Scientist: The target is the MIP18 family-like domain-containing protein from Pseudomonadota. Residues are numbered sequentially along each chain.
Target sequence: MIRAEAMSEPENATVCDSIRDALRMIIDPELGRNIVDLGLIYDVSVEDGGIAHVTMTTTTKGCPASEYLKEAVRNCVWYVPGVEYAEVRLTYEPAWTPDMMAG
Starting nanobody: QVQLQESGGGLVQAGGSLRLSCAVSGSSFIFLLVDWYRQAPGKQRELVASLKIVGGADYADSVKGRFTITRDNAKNTVYLQMNSLKPEDTAVYYCHAVALLAGSYGKPYDYWGQGTQVTVSS

In silico complex, binder last:
């Protein structure tokens, strides 16, 4: 395996891709599609030390499923290789719209 | 109350193959981590294969290159393909998973199957 020592691909970007892949396993109970394709994941970042930050929303503010989805995201991200700790923030700014769905 | 159900064990000649299945009924399972363990008579239970939610699989040295763990999330089923079986592979094989289910507020639970016997004769 050949590595460019000064030009290594950032491991955090690779972990972010893995997080999005894992989150595709979580299905929104209202719409029946995965939360990444629905556009419910607004941002994913990873700090040095494997601290993952996920900003997410739900299709309906204040519904009982929002706590389930937030906790499912946290636990799902925590099991991704390269993640040592997961912080999940639920926001409705901006409010989700159907235009946020991936094609 | 929900348990994993193993199947596919049995008696096989050395050099043969078996595919174990581990299934759960229900529609809202996310497997965060899936393992196969085995326990031979008089021995401690040992990890055989482990599959992460994303990324690769890990195997015990004794089975590398012969066993393959996979999963089918649509069927809530995990498989262990066992090729080139040897008498020392004789054991009860247990499926273990850490998983999320609907209604658990997103909290993971550990699930174990009851085991399936694999016997490899010389």
């Amino acid at each position: 395996m050949i590595r460019a020592e000064a030009m290594s691909e950032p491991e955090n970007a690779t972990v972010c891709d893995s997080i999005r892949d894992a989150l595709r396993m979580i299905i929104d109970p209202e719409l029946g599609r995965n939360i990444v394709d629905l556009g419910l994941i607004y941002d994913v970042s990873v700090e040095d030390g494997g601290i993952a930050h996920v900003t997410m929303t739900t299709t309906t503010k204040g519904c009982p499923a929002s706590e389930y989805l937030k906790e499912a995201v946290r636990n799902c991200v925590w099991y991704v290789p390269g993640v040592e700790y997961a912080e999940v923030r639920l926001t409705y700014e901006p409010a989700w719209t159907p235009d946020m769905m991936a094609g | 109350q929900v348990q994993l159900q193993e199947s596919g064990g049995g008696l096989v000649q050395a050099g043969g193959s078996l595919r174990l299945s581990c299934a759960v009924s229900g529609s809202s399972f996310i497997f965060l981590l899936v393992d196969w363990y085995r326990q031979a008579p008089g021995k401690q239970r040992e990890l055989v294969a482990s599959l992460k939610i994303v990324g690769g699989a890990d195997y015990a040295d004794s089975v590398k290159g012969r066993f393959t763990i996979t999963r089918d999330n649509a069927k809530n089923t995990v498989y262990l393909q066992m090729n080139s079986l040897k008498p020392e592979d004789t054991a009860v094989y247990y499926c273990h998973a850490v998983a999320l289910l609907a209604g658990s507020y997103g909290k993971p639970y550990d699930y174990w199957g009851q085991g399936t016997q694999v016997t490899v004769s010389s």
No binding has been measured here; the structures and every effect on binding are a model's predictions. The first design makes four changes to the starting nanobody: F31I + K52R + L100I + K107R. Position 31 is in CDR1, 52 in CDR2, and 100 and 107 in CDR3. How does it fare?

Colleague: It is predicted to strengthen binding, so it becomes the incumbent. The contacts hardly move, though. Arg52 lies against the target's Pro81, as Lys52 did, and Ile100 keeps the place of Leu100 against the target's Ala72. Residue 107 only grazes the target's Asn75 before and after, and residue 31 has no lasting contact in either version. The swaps at 52 and 107 preserve positive charge, and the one at 100 preserves a greasy side chain of the same size. That may be why the interface survives, but it doesn't explain the gain, and the four changes can't be given separate credit.

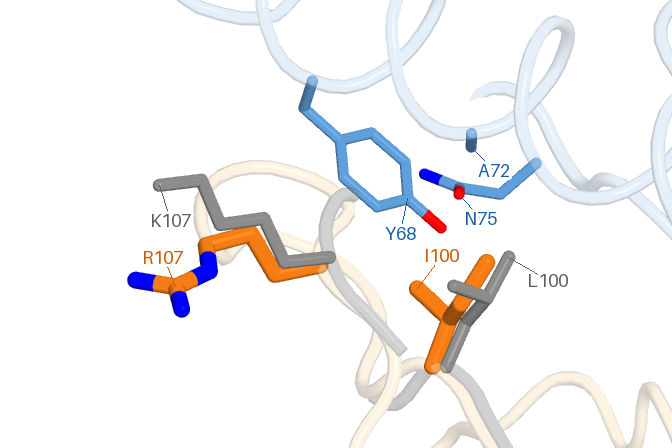
Close-up of L100I and K107R, with the old side chains in gray, the new ones in orange and the target's Tyr68, Ala72 and Asn75 in blue. Only one of the repeated predictions is pictured each time, with dashes for its possible hydrogen bonds; some don't hold up in repeat predictions, and the text doesn't count them.

Scientist: Next is a single change to the incumbent, G103S in CDR3. Glycine has no side chain, and serine adds a small polar one. What happens?

Colleague: Predicted binding stays about the same, and the incumbent stands. Gly103 only brushes the target's Tyr68, and Ser103 loses even that. The likely reading is that so light a contact contributes little, so there is little to lose.

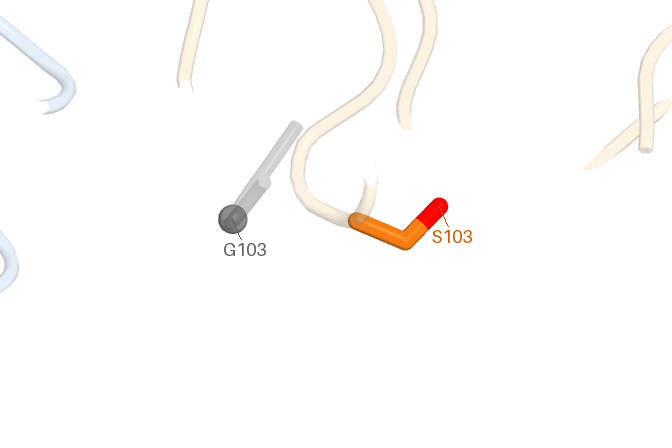
Close-up of G103S, with the old binder laid onto the new pose; no target residue is close enough to be drawn.

Scientist: Now V54P + A102Y + S104W + P108T, again on the incumbent. Position 54 is in CDR2 and the others are in CDR3. Two large aromatic side chains come in. Do they help?

Colleague: The design is predicted to weaken binding greatly, so it isn't carried forward. Yet Tyr102 does find partners: its side chain hydrogen-bonds to the backbone of the target's Met25 and Ile27, and it also rests against Ile27 and Tyr68. Trp104 merely skims Tyr68, much as Ser104 did, and Thr108 stays beside Asn75, as Pro108 was.

The losses are in CDR2. Val54 sits among the target's Ser18, Asp21, Ala22 and Val80. Pro54 keeps Asp21 and Ala22 and meets Met25, but gives up Ser18 and Val80. The binder's unchanged Ile53 also loses Ala22. I'd infer that the disturbed CDR2 contacts outweigh what Tyr102 gains, though with four changes at once that isn't proven.

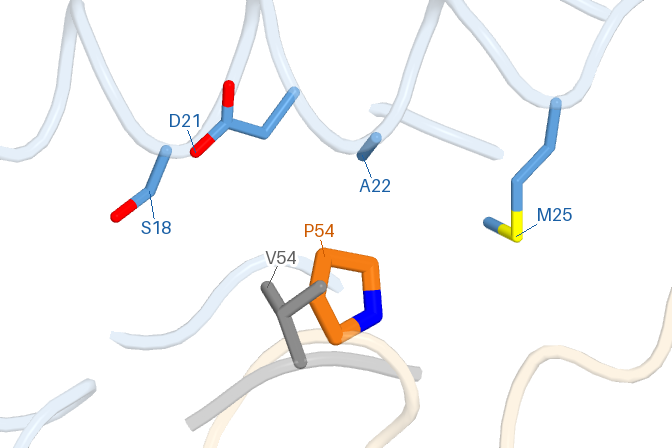
Close-up of V54P, with the old binder laid onto the new pose and the target's Ser18, Asp21, Ala22 and Met25 drawn.

Scientist: The next design has V34T + D58E + G103A + S104G. That is one change in CDR1, one in CDR2 and two neighbors in CDR3. What does the model say?

Colleague: There is no real difference in predicted binding, and the incumbent stays. Residues 34 and 58 have no lasting contact with the target in either version. Gly103 and Ser104 each graze the target's Tyr68, and their replacements let go of it, while the binder's Ala102 moves up against that same tyrosine. The changes fall where the binder holds the target loosely or not at all, which probably explains the flat result. Small effects that cancel can't be excluded.

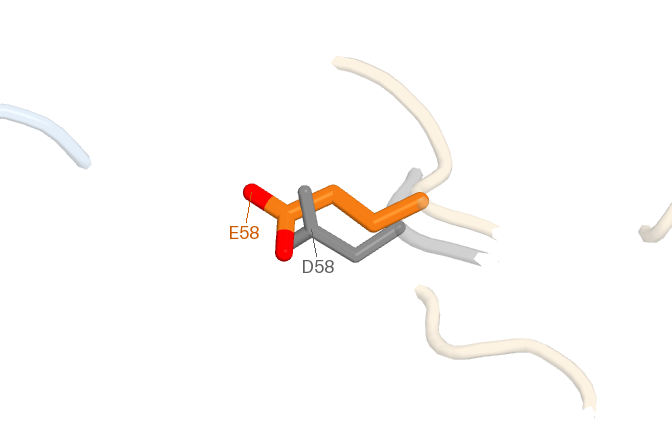
Close-up of D58E; no target residue is close enough to be drawn.

Scientist: Then I30T + V54P, in CDR1 and CDR2. Both replace a greasy, branched residue. What is the effect?

Colleague: It is predicted to weaken binding greatly, and the incumbent is kept. In the incumbent, Ile30 lies against the target's Ile26, and Val54 fills its place among Ser18, Asp21, Ala22 and Val80. For the new design the model can't settle on a trustworthy arrangement, so there are no new contacts to read. Threonine is more polar than isoleucine, which probably suits a neighbor like Ile26 less well. V54P has now appeared in two designs that fall far behind, but never alone, so suspicion is as far as it goes.

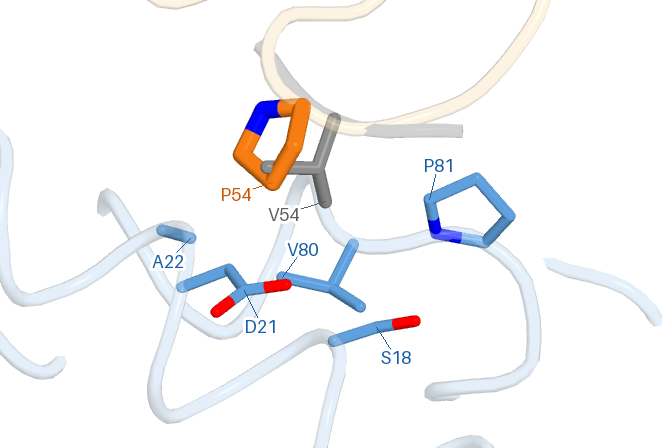
Close-up of V54P, with the target's Ser18, Asp21, Ala22, Val80 and Pro81 drawn.

Scientist: Back to position 103 with G103Y alone, so a large aromatic ring replaces glycine. Does the ring find anything on the target?

Colleague: Predicted binding is about level with the incumbent, which remains in place. The ring settles on nothing: Gly103's faint touch on the target's Tyr68 disappears, and no lasting contact replaces it. Serine, alanine and tyrosine have all been placed here without much effect, alanine in company. The position seems to lie at a loose edge of the interface, where side-chain size matters little.

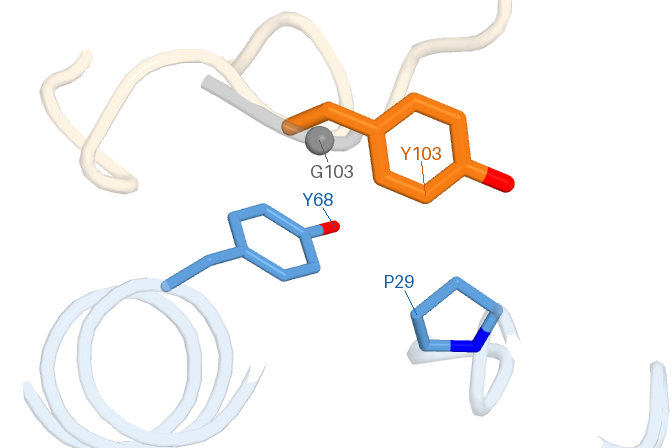
Close-up of G103Y, with the target's Pro29 and Tyr68 drawn.

Scientist: Another single change in CDR3 is L101T, which puts a smaller, more polar side chain in place of leucine. How does it do?

Colleague: It is predicted to strengthen binding and becomes the incumbent, now carrying L101T on top of the first four changes. Leu101 only skims the target's Tyr68, and Thr101 has no lasting contact. The visible gain is next door, where the binder's Arg107 now lies against the target's Glu71. Opposite charges attract, so that pairing is a plausible source of the improvement, though the link is an inference.

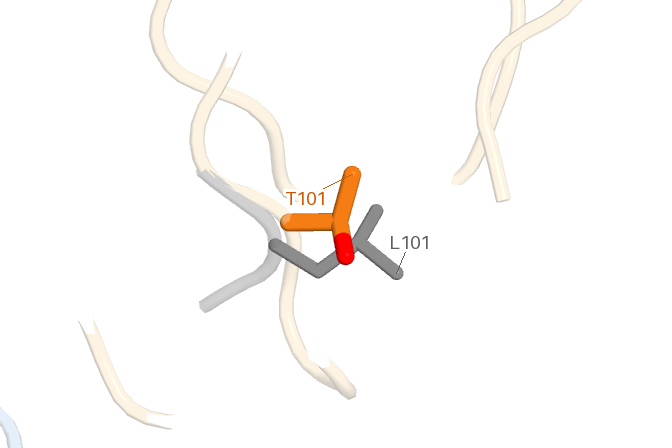
Close-up of L101T; no target residue is close enough to be drawn.

Scientist: On that new incumbent, the next design is I30P + I100P + G106A + R107Y, with one change in CDR1 and three in CDR3. What comes of it?

Colleague: Binding is predicted to weaken greatly, so the incumbent holds. All four positions are in use there. Ile30 meets the target's Met25 and Ile26, Ile100 meets Ala72, Gly106 hydrogen-bonds to Asn75 through its backbone, and Arg107 sits against Glu71. The model offers no dependable pose for the new design, so what replaces these contacts is unknown. One likely cost is that Tyr107 lacks the positive charge that suits Glu71, but the four changes can't be separated.

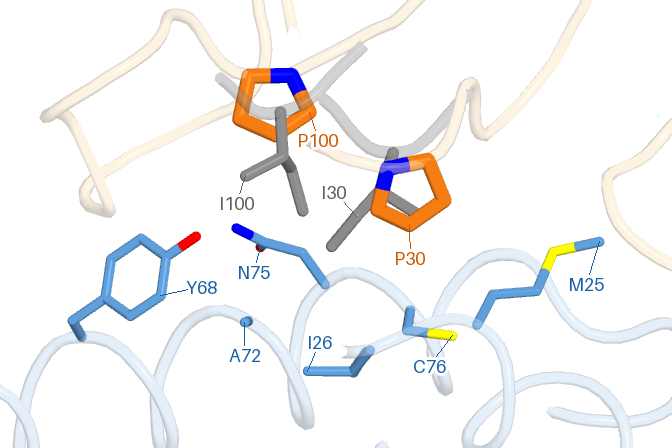
Close-up of I30P and I100P, with the target's Met25, Ile26, Tyr68, Ala72, Asn75 and Cys76 drawn.

Scientist: Now R52V + V54N in CDR2, with G106L + P108N in CDR3. Where does that land?

Colleague: Far behind the incumbent: it is predicted to weaken binding greatly and is dropped. Before the change, Arg52 lies on the target's Pro81, Val54 nestles among Ser18, Asp21, Ala22 and Val80, and both Gly106 and Pro108 engage Asn75. Afterwards the modelled placement is too uncertain to interpret. Asparagine is polar, so it is probably a poor stand-in for valine beside Ala22 and Val80. How much each change costs remains open.

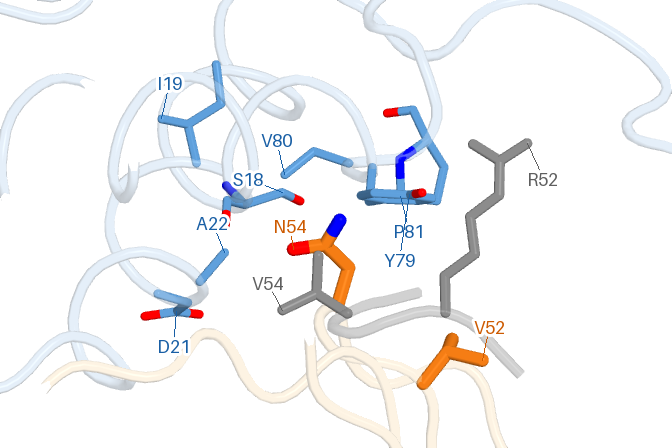
Close-up of V54N and R52V, with the target's Ser18, Ile19, Asp21, Ala22, Tyr79, Val80 and Pro81 drawn.

Scientist: The next set is R52M + I53L in CDR2 and V98M + Y105R in CDR3. Two of those swap one greasy residue for another. Is that gentle enough?

Colleague: No, binding is again predicted to weaken greatly, and the incumbent stays. There, Arg52 touches the target's Pro81, Ile53 sits against Ala22, Met25 and Tyr79, and Val98 also meets Tyr79. The binder's Tyr105 only grazes Tyr68 and Glu71. No reliable pose emerges for the new design, so the contacts don't explain the drop. Since leucine and methionine are still greasy, side-chain shape may matter at 53 or 98, but the mixture doesn't show which change does the harm.

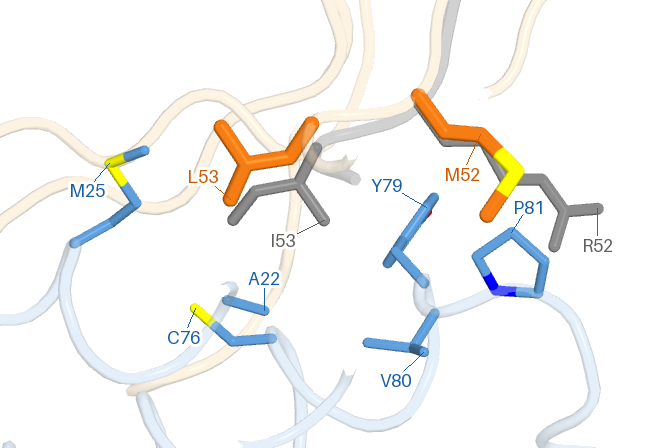
Close-up of I53L and R52M, with the variant laid onto the earlier design's pose and the target's Ala22, Met25, Cys76, Tyr79, Val80 and Pro81 drawn.

Scientist: And I30Y + I53A + G106L + P108H? That puts a ring at 30, trims 53, and enlarges 106.

Colleague: This one too is predicted to weaken binding greatly, and it goes no further. Ile30 starts against the target's Met25 and Ile26, and Ile53 against Ala22, Met25 and Tyr79, while Gly106 and Pro108 both engage Asn75. The model has no firm placement for the altered binder. Alanine is much smaller than isoleucine, so Ala53 probably can't cover the same greasy surface, but its share of the loss is unknown.

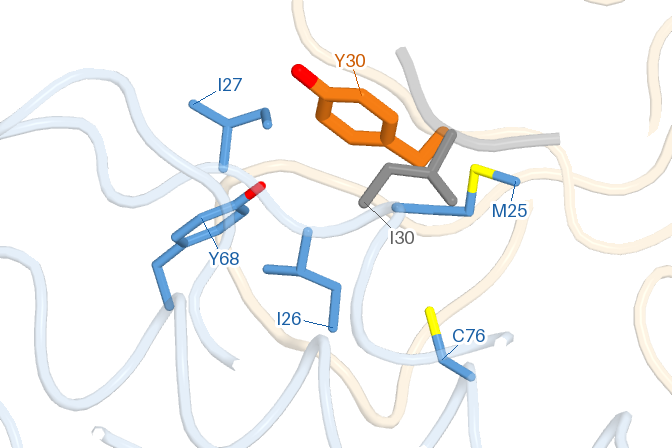
Close-up of I30Y, with the variant laid onto the earlier design's pose and the target's Met25, Ile26, Ile27, Tyr68 and Cys76 drawn.

Scientist: Next, L33R + G106A, in CDR1 and CDR3. Does the model at least place this one?

Colleague: It does, yet binding is predicted to weaken greatly, so the incumbent stands. Arg33 still lies against the target's Tyr79, as Leu33 did. Ala106 keeps the backbone hydrogen bond to Asn75 and adds contacts with Tyr68, Glu71 and Ala72, and the binder's Ile53 picks up Cys76. The one contact lost is between the binder's Arg107 and Glu71. Losing that charge pairing may hurt, but the contacts alone don't account for so large a drop.

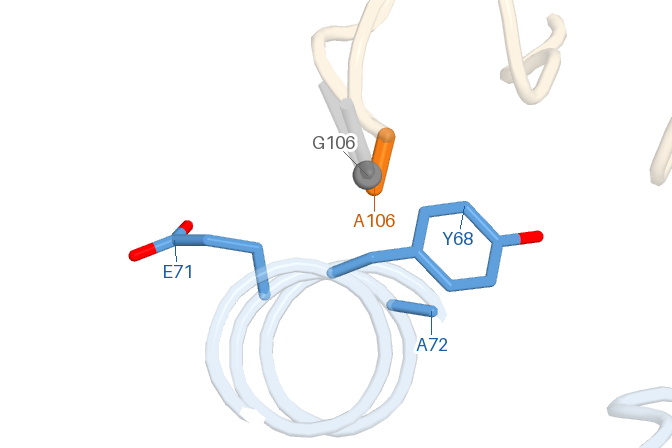
Close-up of G106A, with the target's Tyr68, Glu71 and Ala72 drawn.

Scientist: Then two neighbors in CDR2, V54T + G55Y. Threonine is close to valine in size, and the tyrosine could reach new surface. What results?

Colleague: The prediction is a large weakening, and the change is not kept. Tyr55 does reach out, meeting the target's Met7 and Pro81, where Gly55 only brushed Pro81. But Thr54 holds on to Ala22 alone and loses Ser18, Asp21 and Val80. Threonine's added polarity is a likely handicap here, and the new tyrosine contacts evidently don't make up for the loss. The two changes aren't separated.

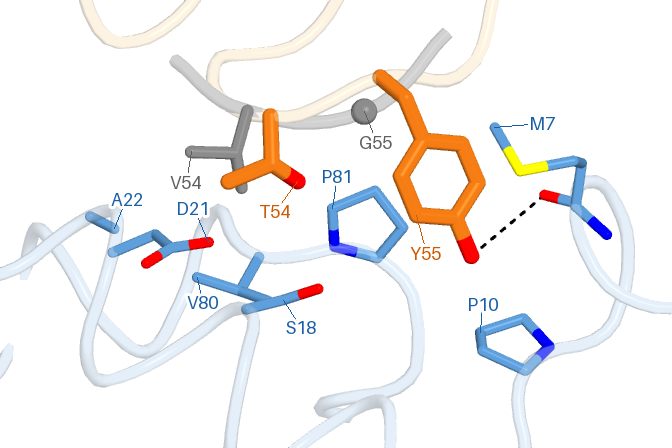
Close-up of V54T and G55Y, with the target's Met7, Pro10, Ser18, Asp21, Ala22, Val80 and Pro81 drawn.

Scientist: A single change in CDR1 now: L32I. The two side chains have the same atoms, branched differently. Does that matter?

Colleague: A great deal: it is predicted to weaken binding greatly, and the incumbent stays. Leu32 touches the target's Asn75, Cys76 and Tyr79. With Ile32 the model no longer commits to a pose. Size and greasiness are unchanged, so the shape of the side chain is the probable issue. As the only change, L32I carries the whole effect.

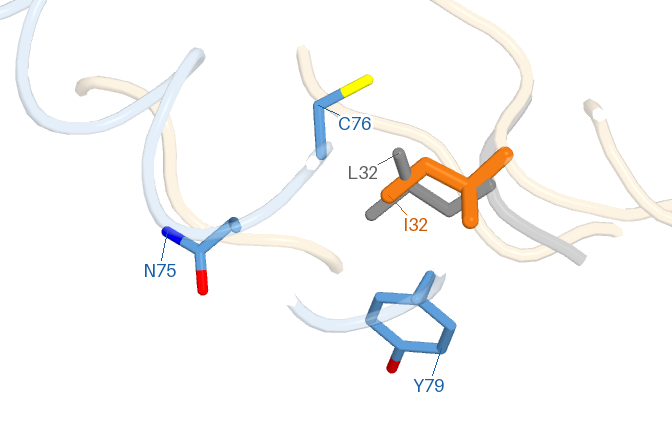
Close-up of L32I, with the target's Asn75, Cys76 and Tyr79 drawn.

Scientist: The same position comes up again in L32F + Y105T + R107N + P108I, the last three in CDR3. How does phenylalanine fare in that company?

Colleague: The design is predicted to weaken binding greatly and is set aside. It alters Leu32's contacts with the target's Asn75, Cys76 and Tyr79, Arg107's with Glu71, and Pro108's with Asn75, plus Tyr105's faint touch on Tyr68 and Glu71. Again no pose is reliable enough to read. Phenylalanine is bulkier than leucine, and L32I already shows this position to be sensitive, so L32F is a fair suspect. Asn107 also lacks arginine's charge, so the blame can't be assigned.

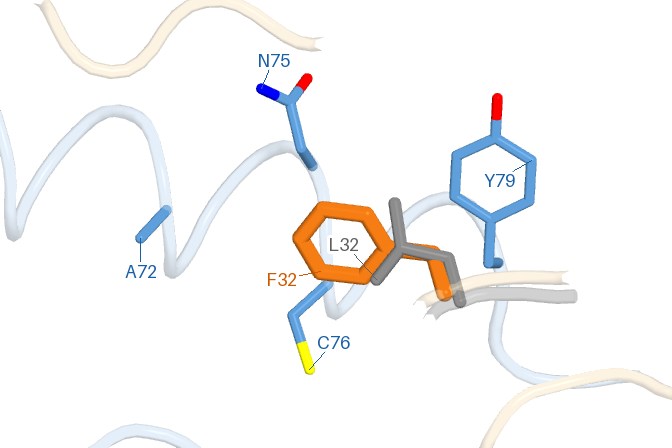
Close-up of L32F, with the target's Ala72, Asn75, Cys76 and Tyr79 drawn.

Scientist: Next is A57P alone, in CDR2. What does proline do there?

Colleague: Very little: predicted binding is about unchanged, and the incumbent remains. Neither Ala57 nor Pro57 has a lasting contact with the target, which fits the flat result.

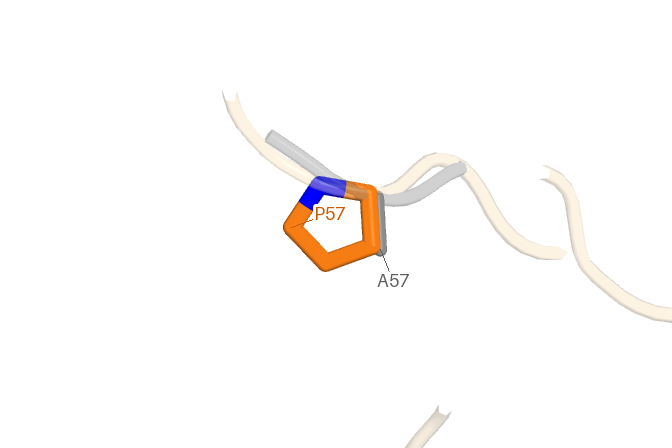
Close-up of A57P; no target residue is close enough to be drawn.

Scientist: And A57P + A99I, which pairs that proline with a larger greasy residue in CDR3?

Colleague: The pair is predicted to strengthen binding and becomes the incumbent. A57P alone makes little difference, so the gain seems to depend on A99I, either by itself or together with the proline. Residue 99 has no lasting contact with the target before or after, so the contacts don't explain it.

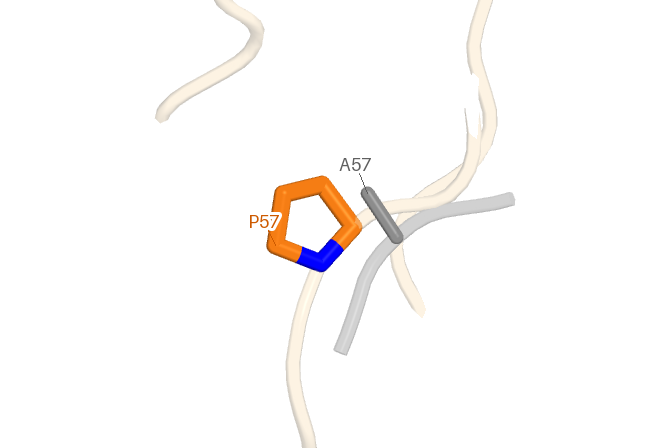
Close-up of A57P, from the design that also carries A99I; no target residue is close enough to be drawn.

Scientist: Which design is best overall, then?

Colleague: That last one. It carries F31I + K52R + A57P + A99I + L100I + L101T + K107R, and it is predicted to bind far more strongly than the starting nanobody.
Final sequence: QVQLQESGGGLVQAGGSLRLSCAVSGSSFIILLVDWYRQAPGKQRELVASLRIVGGPDYADSVKGRFTITRDNAKNTVYLQMNSLKPEDTAVYYCHAVIITAGSYGRPYDYWGQGTQVTVSS

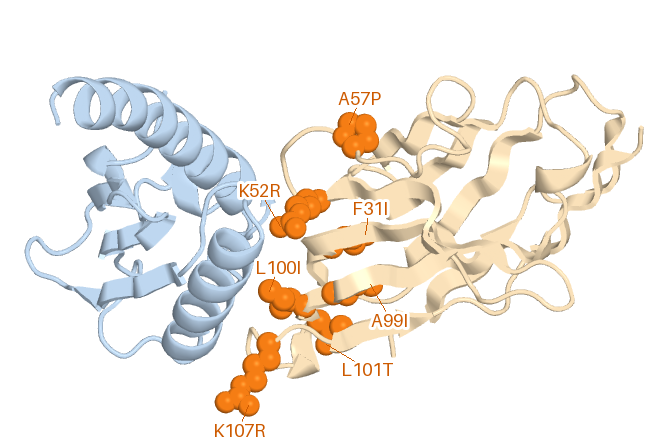
The whole final complex, with the target in pale blue, the binder in pale orange and the side chains that differ from the start as orange spheres.

Scientist: So what does this target want from a binder?

Colleague: The predictions favor a greasy core with well-fitted shapes. Leu32 against the target's Asn75, Cys76 and Tyr79 is the clearest case, because even isoleucine alone is costly. Around it, keep Ile30 near Ile26, Leu33 and Val98 on Tyr79, Ile53 on Ala22 and Met25, and Val54 among Ser18, Asp21, Ala22 and Val80. Proline, asparagine and threonine at 54 all appear in designs that fall far behind, though always with other changes.

In CDR3, the predictions favor Ile100 on Ala72, Gly106 with its backbone hydrogen bond to Asn75, Pro108 beside that same asparagine, and a positively charged Arg107 facing Glu71. In CDR2, Arg52 suits Pro81. Every later design that alters 52, 106, 107 or 108 does far worse, but none isolates those positions.

There is more freedom at 103, and proline is tolerated at 57. Thr101 and, less certainly, Ile99 are favored without touching the target themselves. The main thing to avoid is trading the core's fit for new contacts at the edge: Tyr102 and Tyr55 both gain partners, yet their designs are still predicted to bind much more weakly.